# Sequence Variants of a Minibinder Against Guanylate Kinase

The target was guanylate kinase, and the binder was a 66-residue minibinder.

Target sequence: MAGPRPVVLSGPSGAGKSTLMKRLLKDYEGVFGFSVSHTTRKPRPGEEEGKDYHYTTREAMQEGIDNGDFIENAEFSGNLYGTSKSAIEDVRAQNLICILDVDIQGVRNIKKTDLDPIYISIQYVLADRQTETEESLQKRLEAARQDMELSKEPGVFDVVIINDDLDKAYEELTAILIDEIKKVQEVKS

Starting binder sequence: DELEEALEELEEEFERFPPDSHLYEDFQEFVEEFRRFKSREPNEKREEQFRSFYNFMRRRFRRFLQ

Backbone model:
């Protein structure tokens, strides 16, 4: 498959994914892209096919879902939404590194495809949160612990970054991606 | 409960820093429909649909978070 490999980012809420992603996008303008989702809802005024969504019918989209063409899908207000494998391939065909922010089930779905992304888990240091006692905080800590344990399963992630310092985590992230970034930059020059 | 708190936090952030994107309209519609759902009788299947869609859309909003 031609073009740079996509990047899968996974990890619990609050692990710093958004901050790391924003820095990455700012530091490497024109290197990364995002897939355009499919939807069965009608476009709003001002929305454009191929920019905001790929607009389709429920019948066509359900057929694609049944055929395994989508790595994830959801239903809302009588309409289907989804991320297709072909939309990710389209980003790659534009010589852009497609960023895919998915949960662990999304990771498992992508592994069934031939997309061959780089799988990265962003985790935070759980020890720093052990002293909090509120019930809702305990539930967040337990969910993060479960996510950490899943991230350690053999063959799931290529790299697990433990984010105890955003600058350090960012250096680790860029070091993993630098070869792919250079491939994009060399073609553009 | 957790979803409601997450939506309130996102809504506050978007009020302070409104995104320049048509996806913001999808977020606003989602919040409105979620609040109508919460004012009615609980439905586990419907609640799962809201959570699933929130997770789907949230990943696409990430570039707008501060």
């Amino acid at each position: 498959m031609a073009g740079p490999r996509p990047v899968v980012l996974s990890g619990p809420s609050g692990a710093g994914k958004s901050t790391l992603m924003k820095r990455l996008l700012k530091d490497y303008e024109g290197v990364f892209g995002f897939s355009v989702s499919h939807t069965t809802r009608k476009p709003r005024p001002g929305e454009e096919e191929g920019k905001d969504y790929h607009y389709t019918t429920r019948e066509a989209m359900q057929e694609g879902i049944d055929n395994g063409d989508f790595i994830e899908n959801a239903e809302f207000s009588g309409n289907l939404y989804g991320t297709s494998k072909s939309a990710i391939e389209d980003v790659r065909a534009q010589n852009l590194i497609c960023i895919l922010d998915v949960d662990i089930q999304g990771v498992r779905n992508i592994k069934k495809t031939d997309l061959d992304p780089i799988y990265i888990s962003i985790q935070y240091v759980l020890a720093d949160r052990q002293t909090e006692t509120e019930e809702s905080l305990q539930k967040r800590l337990e969910a993060a612990r479960q996510d950490m344990e899943l991230s350690k399963e053999p063959g799931v992630f290529d790299v697990v970054i433990i984010n105890d310092d955003l600058d350090k985590a960012y250096e680790e992230l860029t070091a993993i991606l630098i070869d792919e970034i250079k491939k994009v930059q060399e073609v553009k020059s | 409960d957790e979803l409601e708190e997450a939506l309130e936090e996102l809504e506050e952030e978007f009020e302070r820093f409104p995104p320049d994107s048509h996806l913001y309209e999808d977020f606003q519609e989602f919040v409105e429909e979620f609040r109508r759902f919460k004012s009615r009788e609980p439905n586990e299947k419907r609640e799962e649909q809201f959570r699933s869609f929130y997770n789907f859309m949230r990943r696409r909003f990430r570039r707008f978070l501060q």

The structures and the binding outcomes reported here are all computed estimates, and only experiments could confirm them.

## 1. E29D

The starting design served as the first running best. Its E29, on helix 2, formed a salt bridge with the target's R44. The mutation E29D kept the negative charge on a shorter side chain. The variant ranked about the same in the prediction, so E29 stayed. D29 still formed the salt bridge with R44, and the preserved charge probably explains why so little changed.

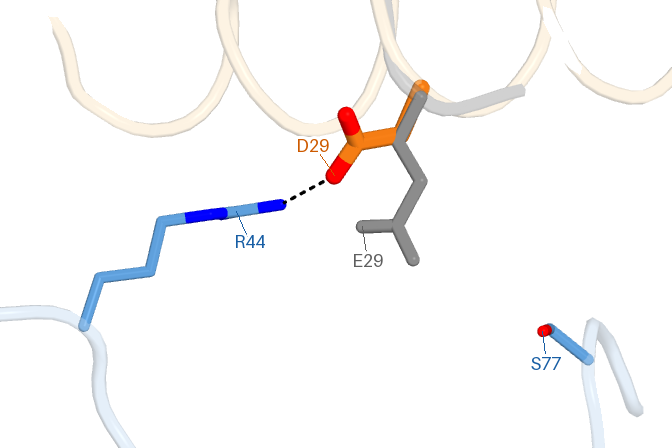
Close-up of E29D, with the old side chain in gray, the new one in orange and the target's R44 and S77 in blue. Here and below, any dashes link polar atoms that lie close in one sampled model; the text follows the consensus of the predictions, so the two can differ.

## 2. D26W

D26, also on helix 2, formed salt bridges with the target's R41 and R44 and a hydrogen bond to Y53, although it lay close to the like-charged E47. The mutation D26W put a large, neutral aromatic ring there. By the model, this variant was far less likely to bind than the running best, and D26 was retained. The prediction did not settle on a reliable placement for the variant, so its new contacts cannot be read. Loss of the negative charge facing two arginines is a likely contributor.

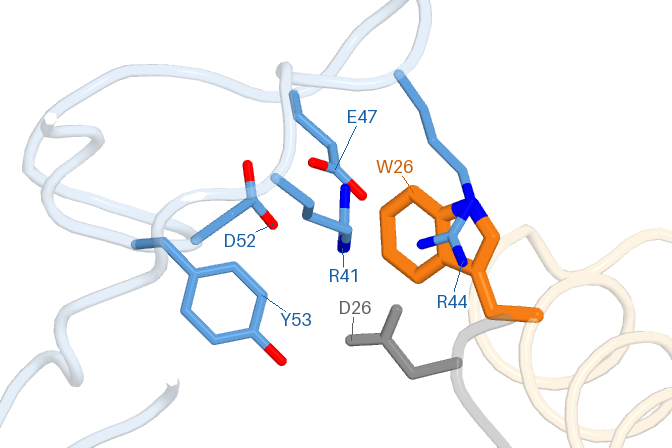
Close-up of D26W, laid onto the earlier design's pose, with the target's R41, R44, E47, D52 and Y53.

## 3. E33S

On helix 2, E33 packed against the target's F76 and hydrogen-bonded to S77. The mutation E33S replaced it with a small, uncharged side chain. The variant ranked worse in the prediction, and E33 was kept. S33 still packed against F76 but no longer bonded to S77, perhaps because serine is too short to reach it. Elsewhere, the hydrogen bond from the backbone of the binder's L65 to the target's K22 also disappeared.

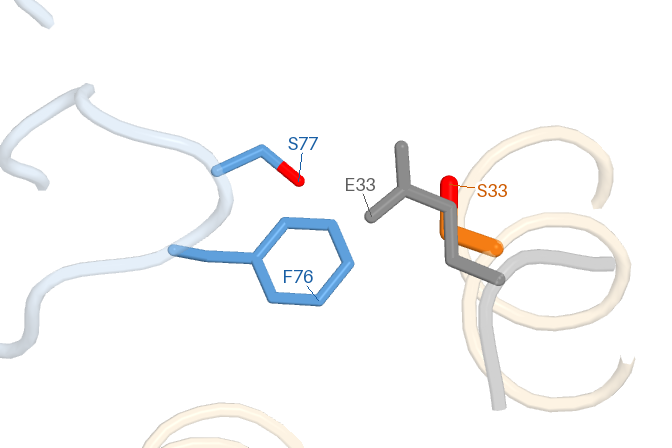
Close-up of E33S, with the target's F76 and S77.

## 4. F56H

F56, on helix 3, packed against the target's E72, A74, Y81 and G82. The mutation F56H exchanged a purely nonpolar ring for a polar aromatic one. This variant came out ahead in the prediction and became the running best, carrying H56 forward. H56 packed against Y53 and Y81 and hydrogen-bonded to Y53. The whole pose shifted: the binder's E9 and E13 gained hydrogen bonds to the target's S13 and S18, while E25 lost its packing on R44. Histidine may suit this tyrosine-rich spot because it can both pack and hydrogen-bond.

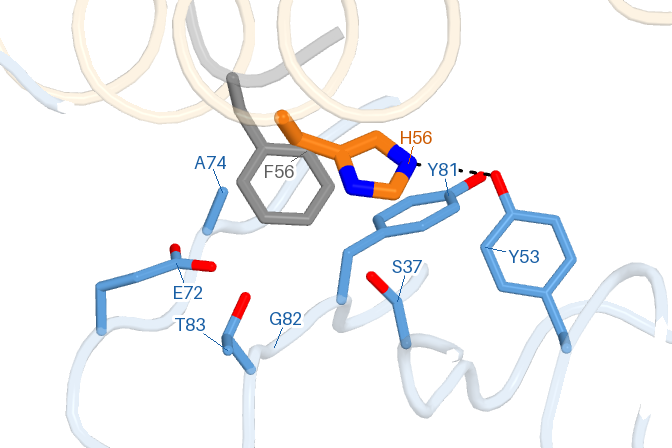
Close-up of F56H, with the target's S37, Y53, E72, A74, Y81, G82 and T83.

## 5. R60Q

In the running best, R60 on helix 3 formed a salt bridge with the target's D52, and it both packed against and hydrogen-bonded to Y53. The mutation R60Q kept a polar side chain but removed its charge. The model rated the variant more likely to bind, and Q60 was carried forward alongside H56. Q60 retained both contacts with Y53 and gave up the salt bridge with D52. Glutamine's polarity accounts for the contacts that survived, but the contacts do not explain why losing a salt bridge should have helped.

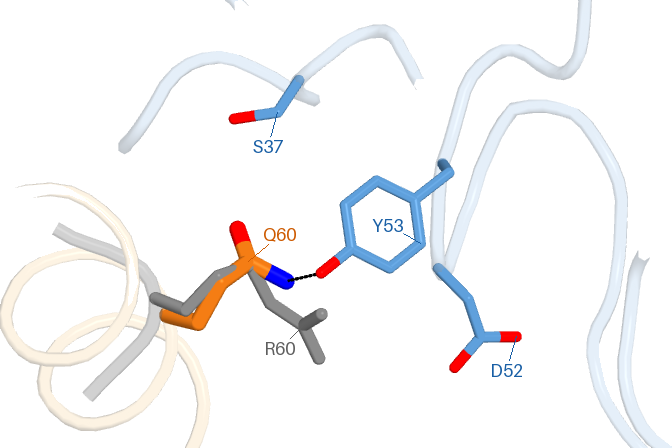
Close-up of R60Q, with the target's S37, D52 and Y53.

## 6. H22Y

H22, on helix 2, packed against the target's R44, P45 and E47 and hydrogen-bonded to the backbone of P45. The mutation H22Y introduced a larger aromatic side chain. In the prediction the variant was level with the running best, and H22 stayed for the time being. Y22 packed only against R44, without the bond to P45. At the same time, the binder's D26 no longer sat close to the like-charged E47. That relief may have offset the lost contacts.

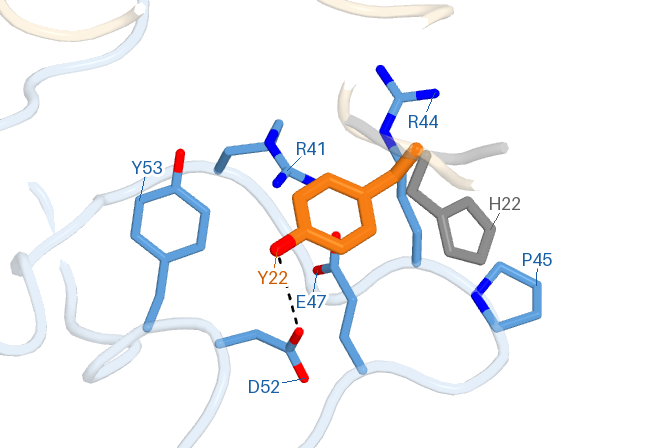
Close-up of H22Y, with the target's R41, R44, P45, E47, D52 and Y53.

## 7. R62I

Near the end of helix 3, R62 packed against the target's S18, M21 and F34. The mutation R62I replaced a long, charged side chain with a compact, nonpolar one. The predicted ranking was essentially unchanged, and R62 was retained. I62 kept its packing on M21 and F34 but lost S18. A nonpolar side chain suits those two nonpolar neighbors, which may be why the swap cost little.

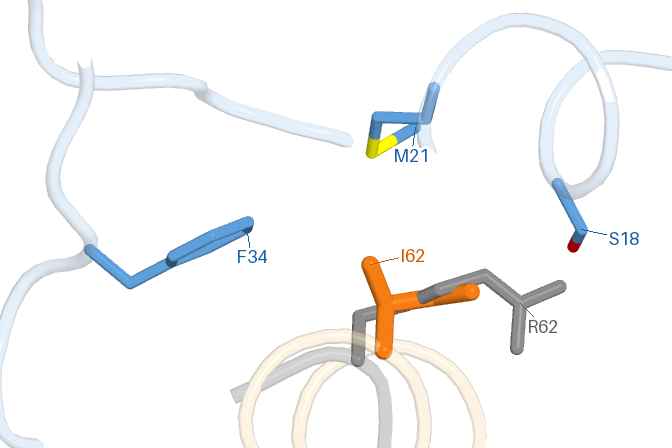
Close-up of R62I, with the target's S18, M21 and F34.

## 8. H22Y + N43D + F50M

This variant brought back H22Y and added N43D, in a loop, and F50M, on helix 3. H22 still packed against the target's R44, P45 and E47 and bonded to the backbone of P45, whereas N43 and F50 had no steady target contact. The combination ranked better than the running best by the model, and all three mutations were carried forward. Y22 now reproduced every contact of H22, while D43 and M50 touched nothing steadily. D26 again moved away from E47. Since H22Y alone had made no real difference, the gain came with the combination, and the contacts do not show which mutation mattered.

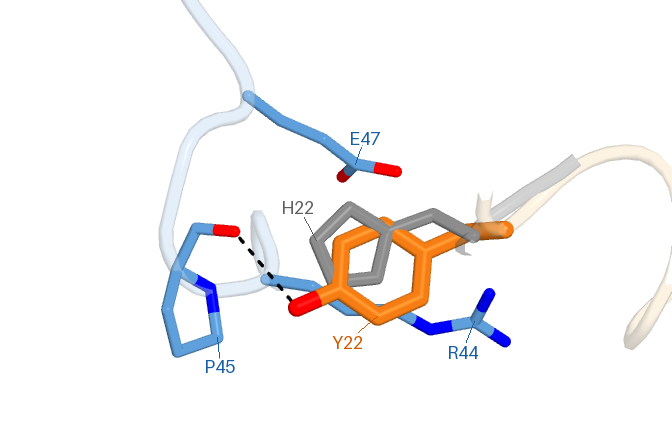
Close-up of H22Y, with the target's R44, P45 and E47.

## 9. H56F

The mutation H56F restored the original phenylalanine on helix 3. H56 had been packing against the target's Y53 and Y81 and hydrogen-bonding to Y53. The variant fell far behind in the prediction, so H56 stayed. F56 returned to E72, A74, Y81 and G82, and the pose shifted with it. The binder's E9 lost its bond to S13, and Y22 left R44 and the backbone of P45 for D52 and Y53. Phenylalanine cannot make a side-chain hydrogen bond, which probably contributed to the loss.

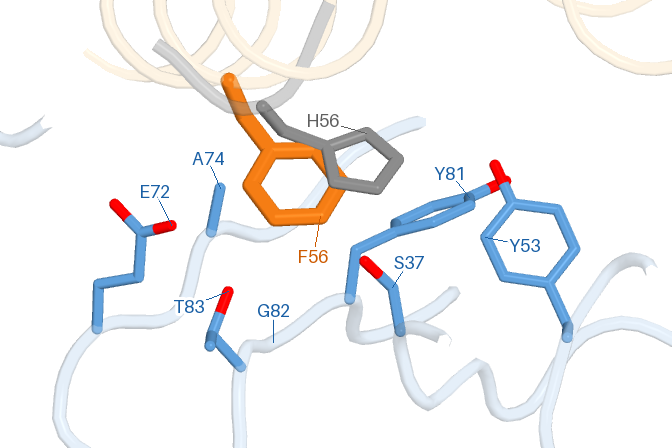
Close-up of H56F, with the target's S37, Y53, E72, A74, Y81, G82 and T83.

## 10. E13N

E13, on helix 1, hydrogen-bonded to the target's S18. The mutation E13N substituted a shorter, uncharged side chain. By the model, the variant was far less likely to bind, and E13 was kept. N13 made no steady contact, probably because it is too short to reach S18. Farther away, Y22 lost its contacts with R44 and P45 and packed against Y53, while E25 took up a salt bridge with R44.

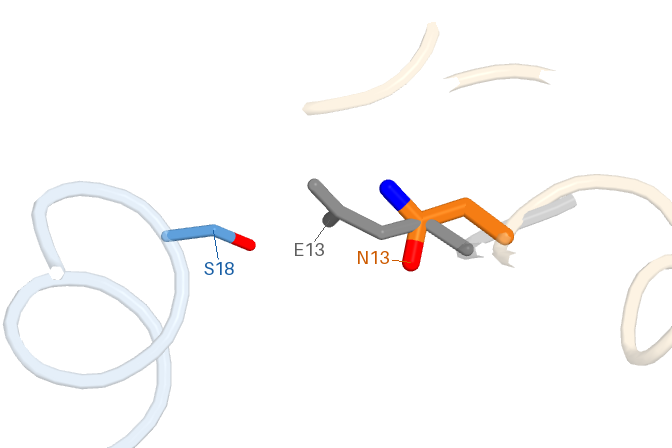
Close-up of E13N, with the target's S18.

## 11. E25R

In the running best, E25 on helix 2 had no steady target contact. The mutation E25R reversed its charge. The variant ranked far worse in the prediction, leaving E25 in place. R25 packed against the target's R44, bringing two positive charges close together, and their repulsion is a plausible cause. Y22 also lost R44 and P45 and packed against D52, even though the binder's E29 gained a salt bridge with R44.

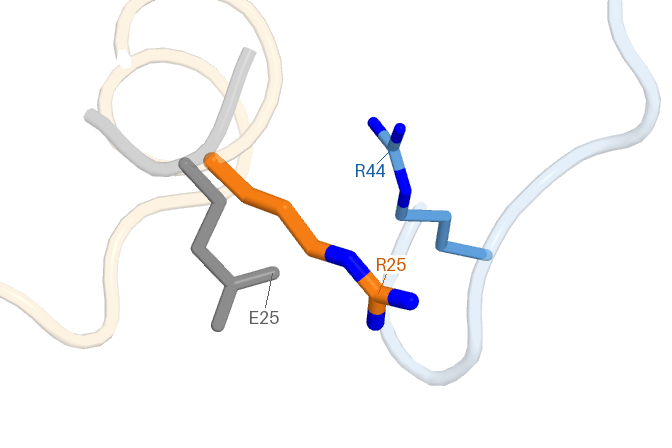
Close-up of E25R, with the target's R44.

## 12. E2P + Q49E + R62I

Three mutations were combined here. E2, on helix 1, packed against the target's A143; Q49, on helix 3, made only slight contact with E75; and R62 packed against S18, M21 and F34 and formed a salt bridge with D101. The variant came out far behind in the prediction, and none of the three was kept. P2 lost A143, E49 brought a second negative charge near E75, and I62 packed against M21, F34 and I99 without the salt bridge. Y22 again left R44 and P45. Any of these losses could have contributed, and this variant cannot separate them.

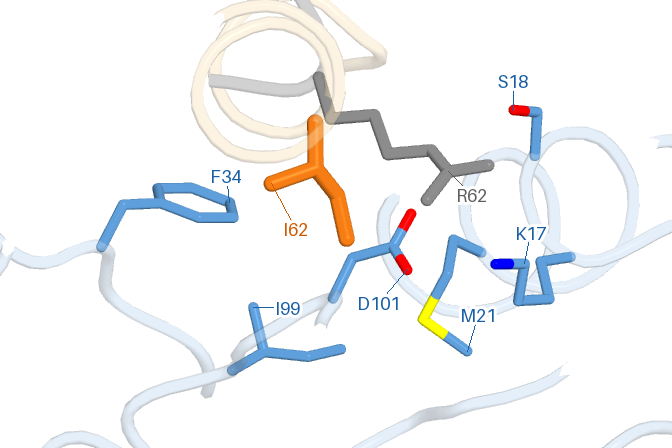
Close-up of R62I, with the target's K17, S18, M21, F34, I99 and D101.

## 13. K45A + E48R + H56F

This variant joined H56F to K45A and E48R, all on helix 3. K45 and E48 had no steady target contact, while H56 packed against Y53 and Y81 and hydrogen-bonded to Y53. The model placed the variant far below the running best, which remained unchanged. A45 and R48 still made no steady contact. F56 packed against S37, Y53, Y81 and G82 but had no hydrogen bond to Y53. That loss fits the poor result of H56F alone, though the other two mutations may also have played a part.

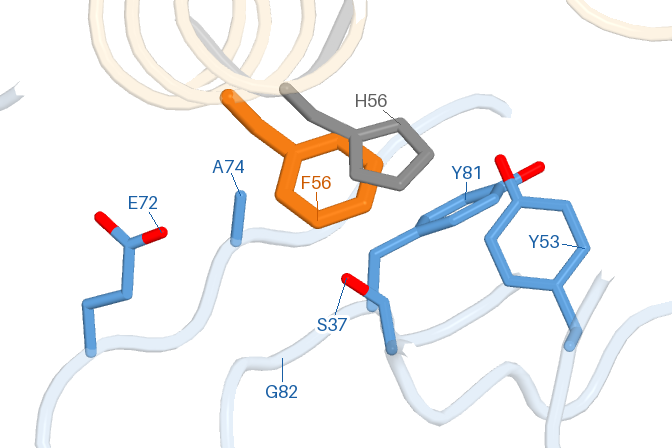
Close-up of H56F, with the target's S37, Y53, E72, A74, Y81 and G82.

## 14. E11D + E29D + R51E

E29D returned here with E11D, on helix 1, and R51E, on helix 3. In the running best, E29 packed against F76 and hydrogen-bonded to S77; E11 and R51 had no steady target contact. The variant was predicted to be far less likely to bind, and all three original residues stayed. D29 made only faint contact with R44 and F76, perhaps because it is shorter. D11 and E51 remained without steady contacts, and the binder's R58 lost its hydrogen bond to the backbone of D101. The share of each mutation is unknown.

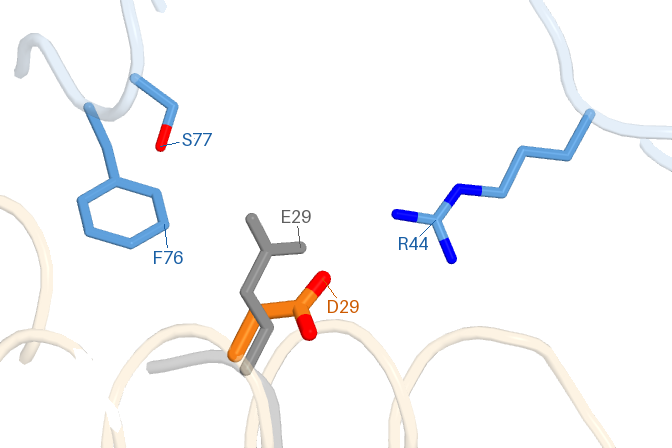
Close-up of E29D, with the target's R44, F76 and S77.

## 15. E2P

The mutation E2P was tested alone on helix 1, where E2 packed against the target's A143. It ranked far worse in the prediction, and E2 was retained. P2 made no steady contact, and the hydrogen bonds from Y22 to the backbone of P45 and from R58 to the backbone of D101 also vanished. Proline lacks glutamate's long, charged side chain, which may explain the lost packing, but one small contact hardly accounts for so large a drop.

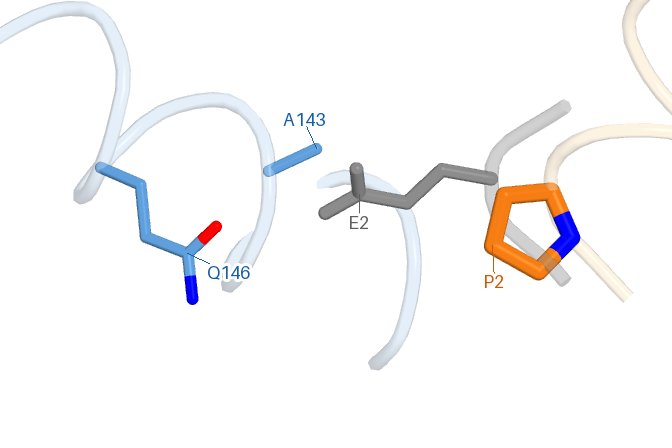
Close-up of E2P, with the target's A143 and Q146.

## Final design

The overall best was the variant from trial 8, carrying H22Y + N43D + F50M + F56H + R60Q. It was predicted to be far more likely to bind than the starting design.

Final binder sequence: DELEEALEELEEEFERFPPDSYLYEDFQEFVEEFRRFKSREPDEKREEQMRSFYNHMRRQFRRFLQ

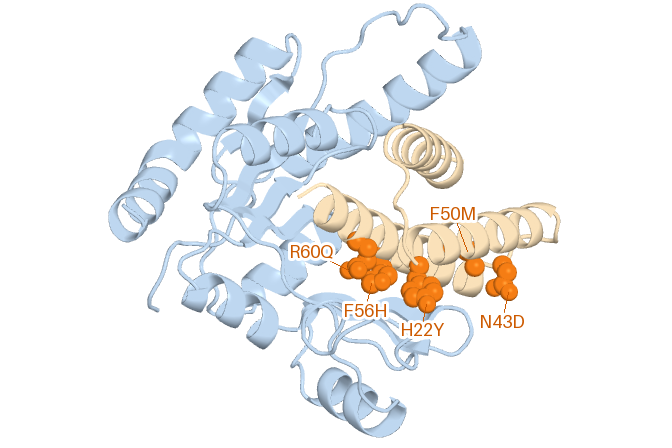
The whole final complex, with the target in pale blue, the binder in pale orange and the side chains that differ from the start as orange spheres.

## What this target wants from a binder

The predictions favored a polar aromatic residue at position 56. Histidine packed against the target's Y53 and Y81 and hydrogen-bonded to Y53; phenylalanine ranked lower each time it was compared, although once alongside other mutations. At position 60, uncharged glutamine was preferred to arginine, for reasons the contacts leave open. Position 22 accepted histidine or tyrosine about equally when tested alone.

Acidic side chains suited much of helices 1 and 2. E13 reached S18, D26 paired with R44, and E33 packed against F76. Replacing any of these with the neutral residues tested was unfavorable. Position 25 should not be made positive, since it lies near R44. Glutamate was also favored at position 2, where proline did badly. At position 29, aspartate was tolerated in the starting pose, but its effect in the later pose is uncertain because it was tested there only in combination.

On helix 3, the final model paired R59 with E72, and both R58 and R62 with D101. Isoleucine at position 62 was tolerated alone before that last salt bridge appeared; its later effect was never isolated. F30 and F53 supplied nonpolar packing around F76, though neither was varied.

Overall, the predictions favored negative charge near the target's arginines, positive charge near E72 and D101, and aromatic or nonpolar groups beside Y53, Y81 and F76. They advised against placing like charges together at R44 and against shortening side chains that reach S18 or S77.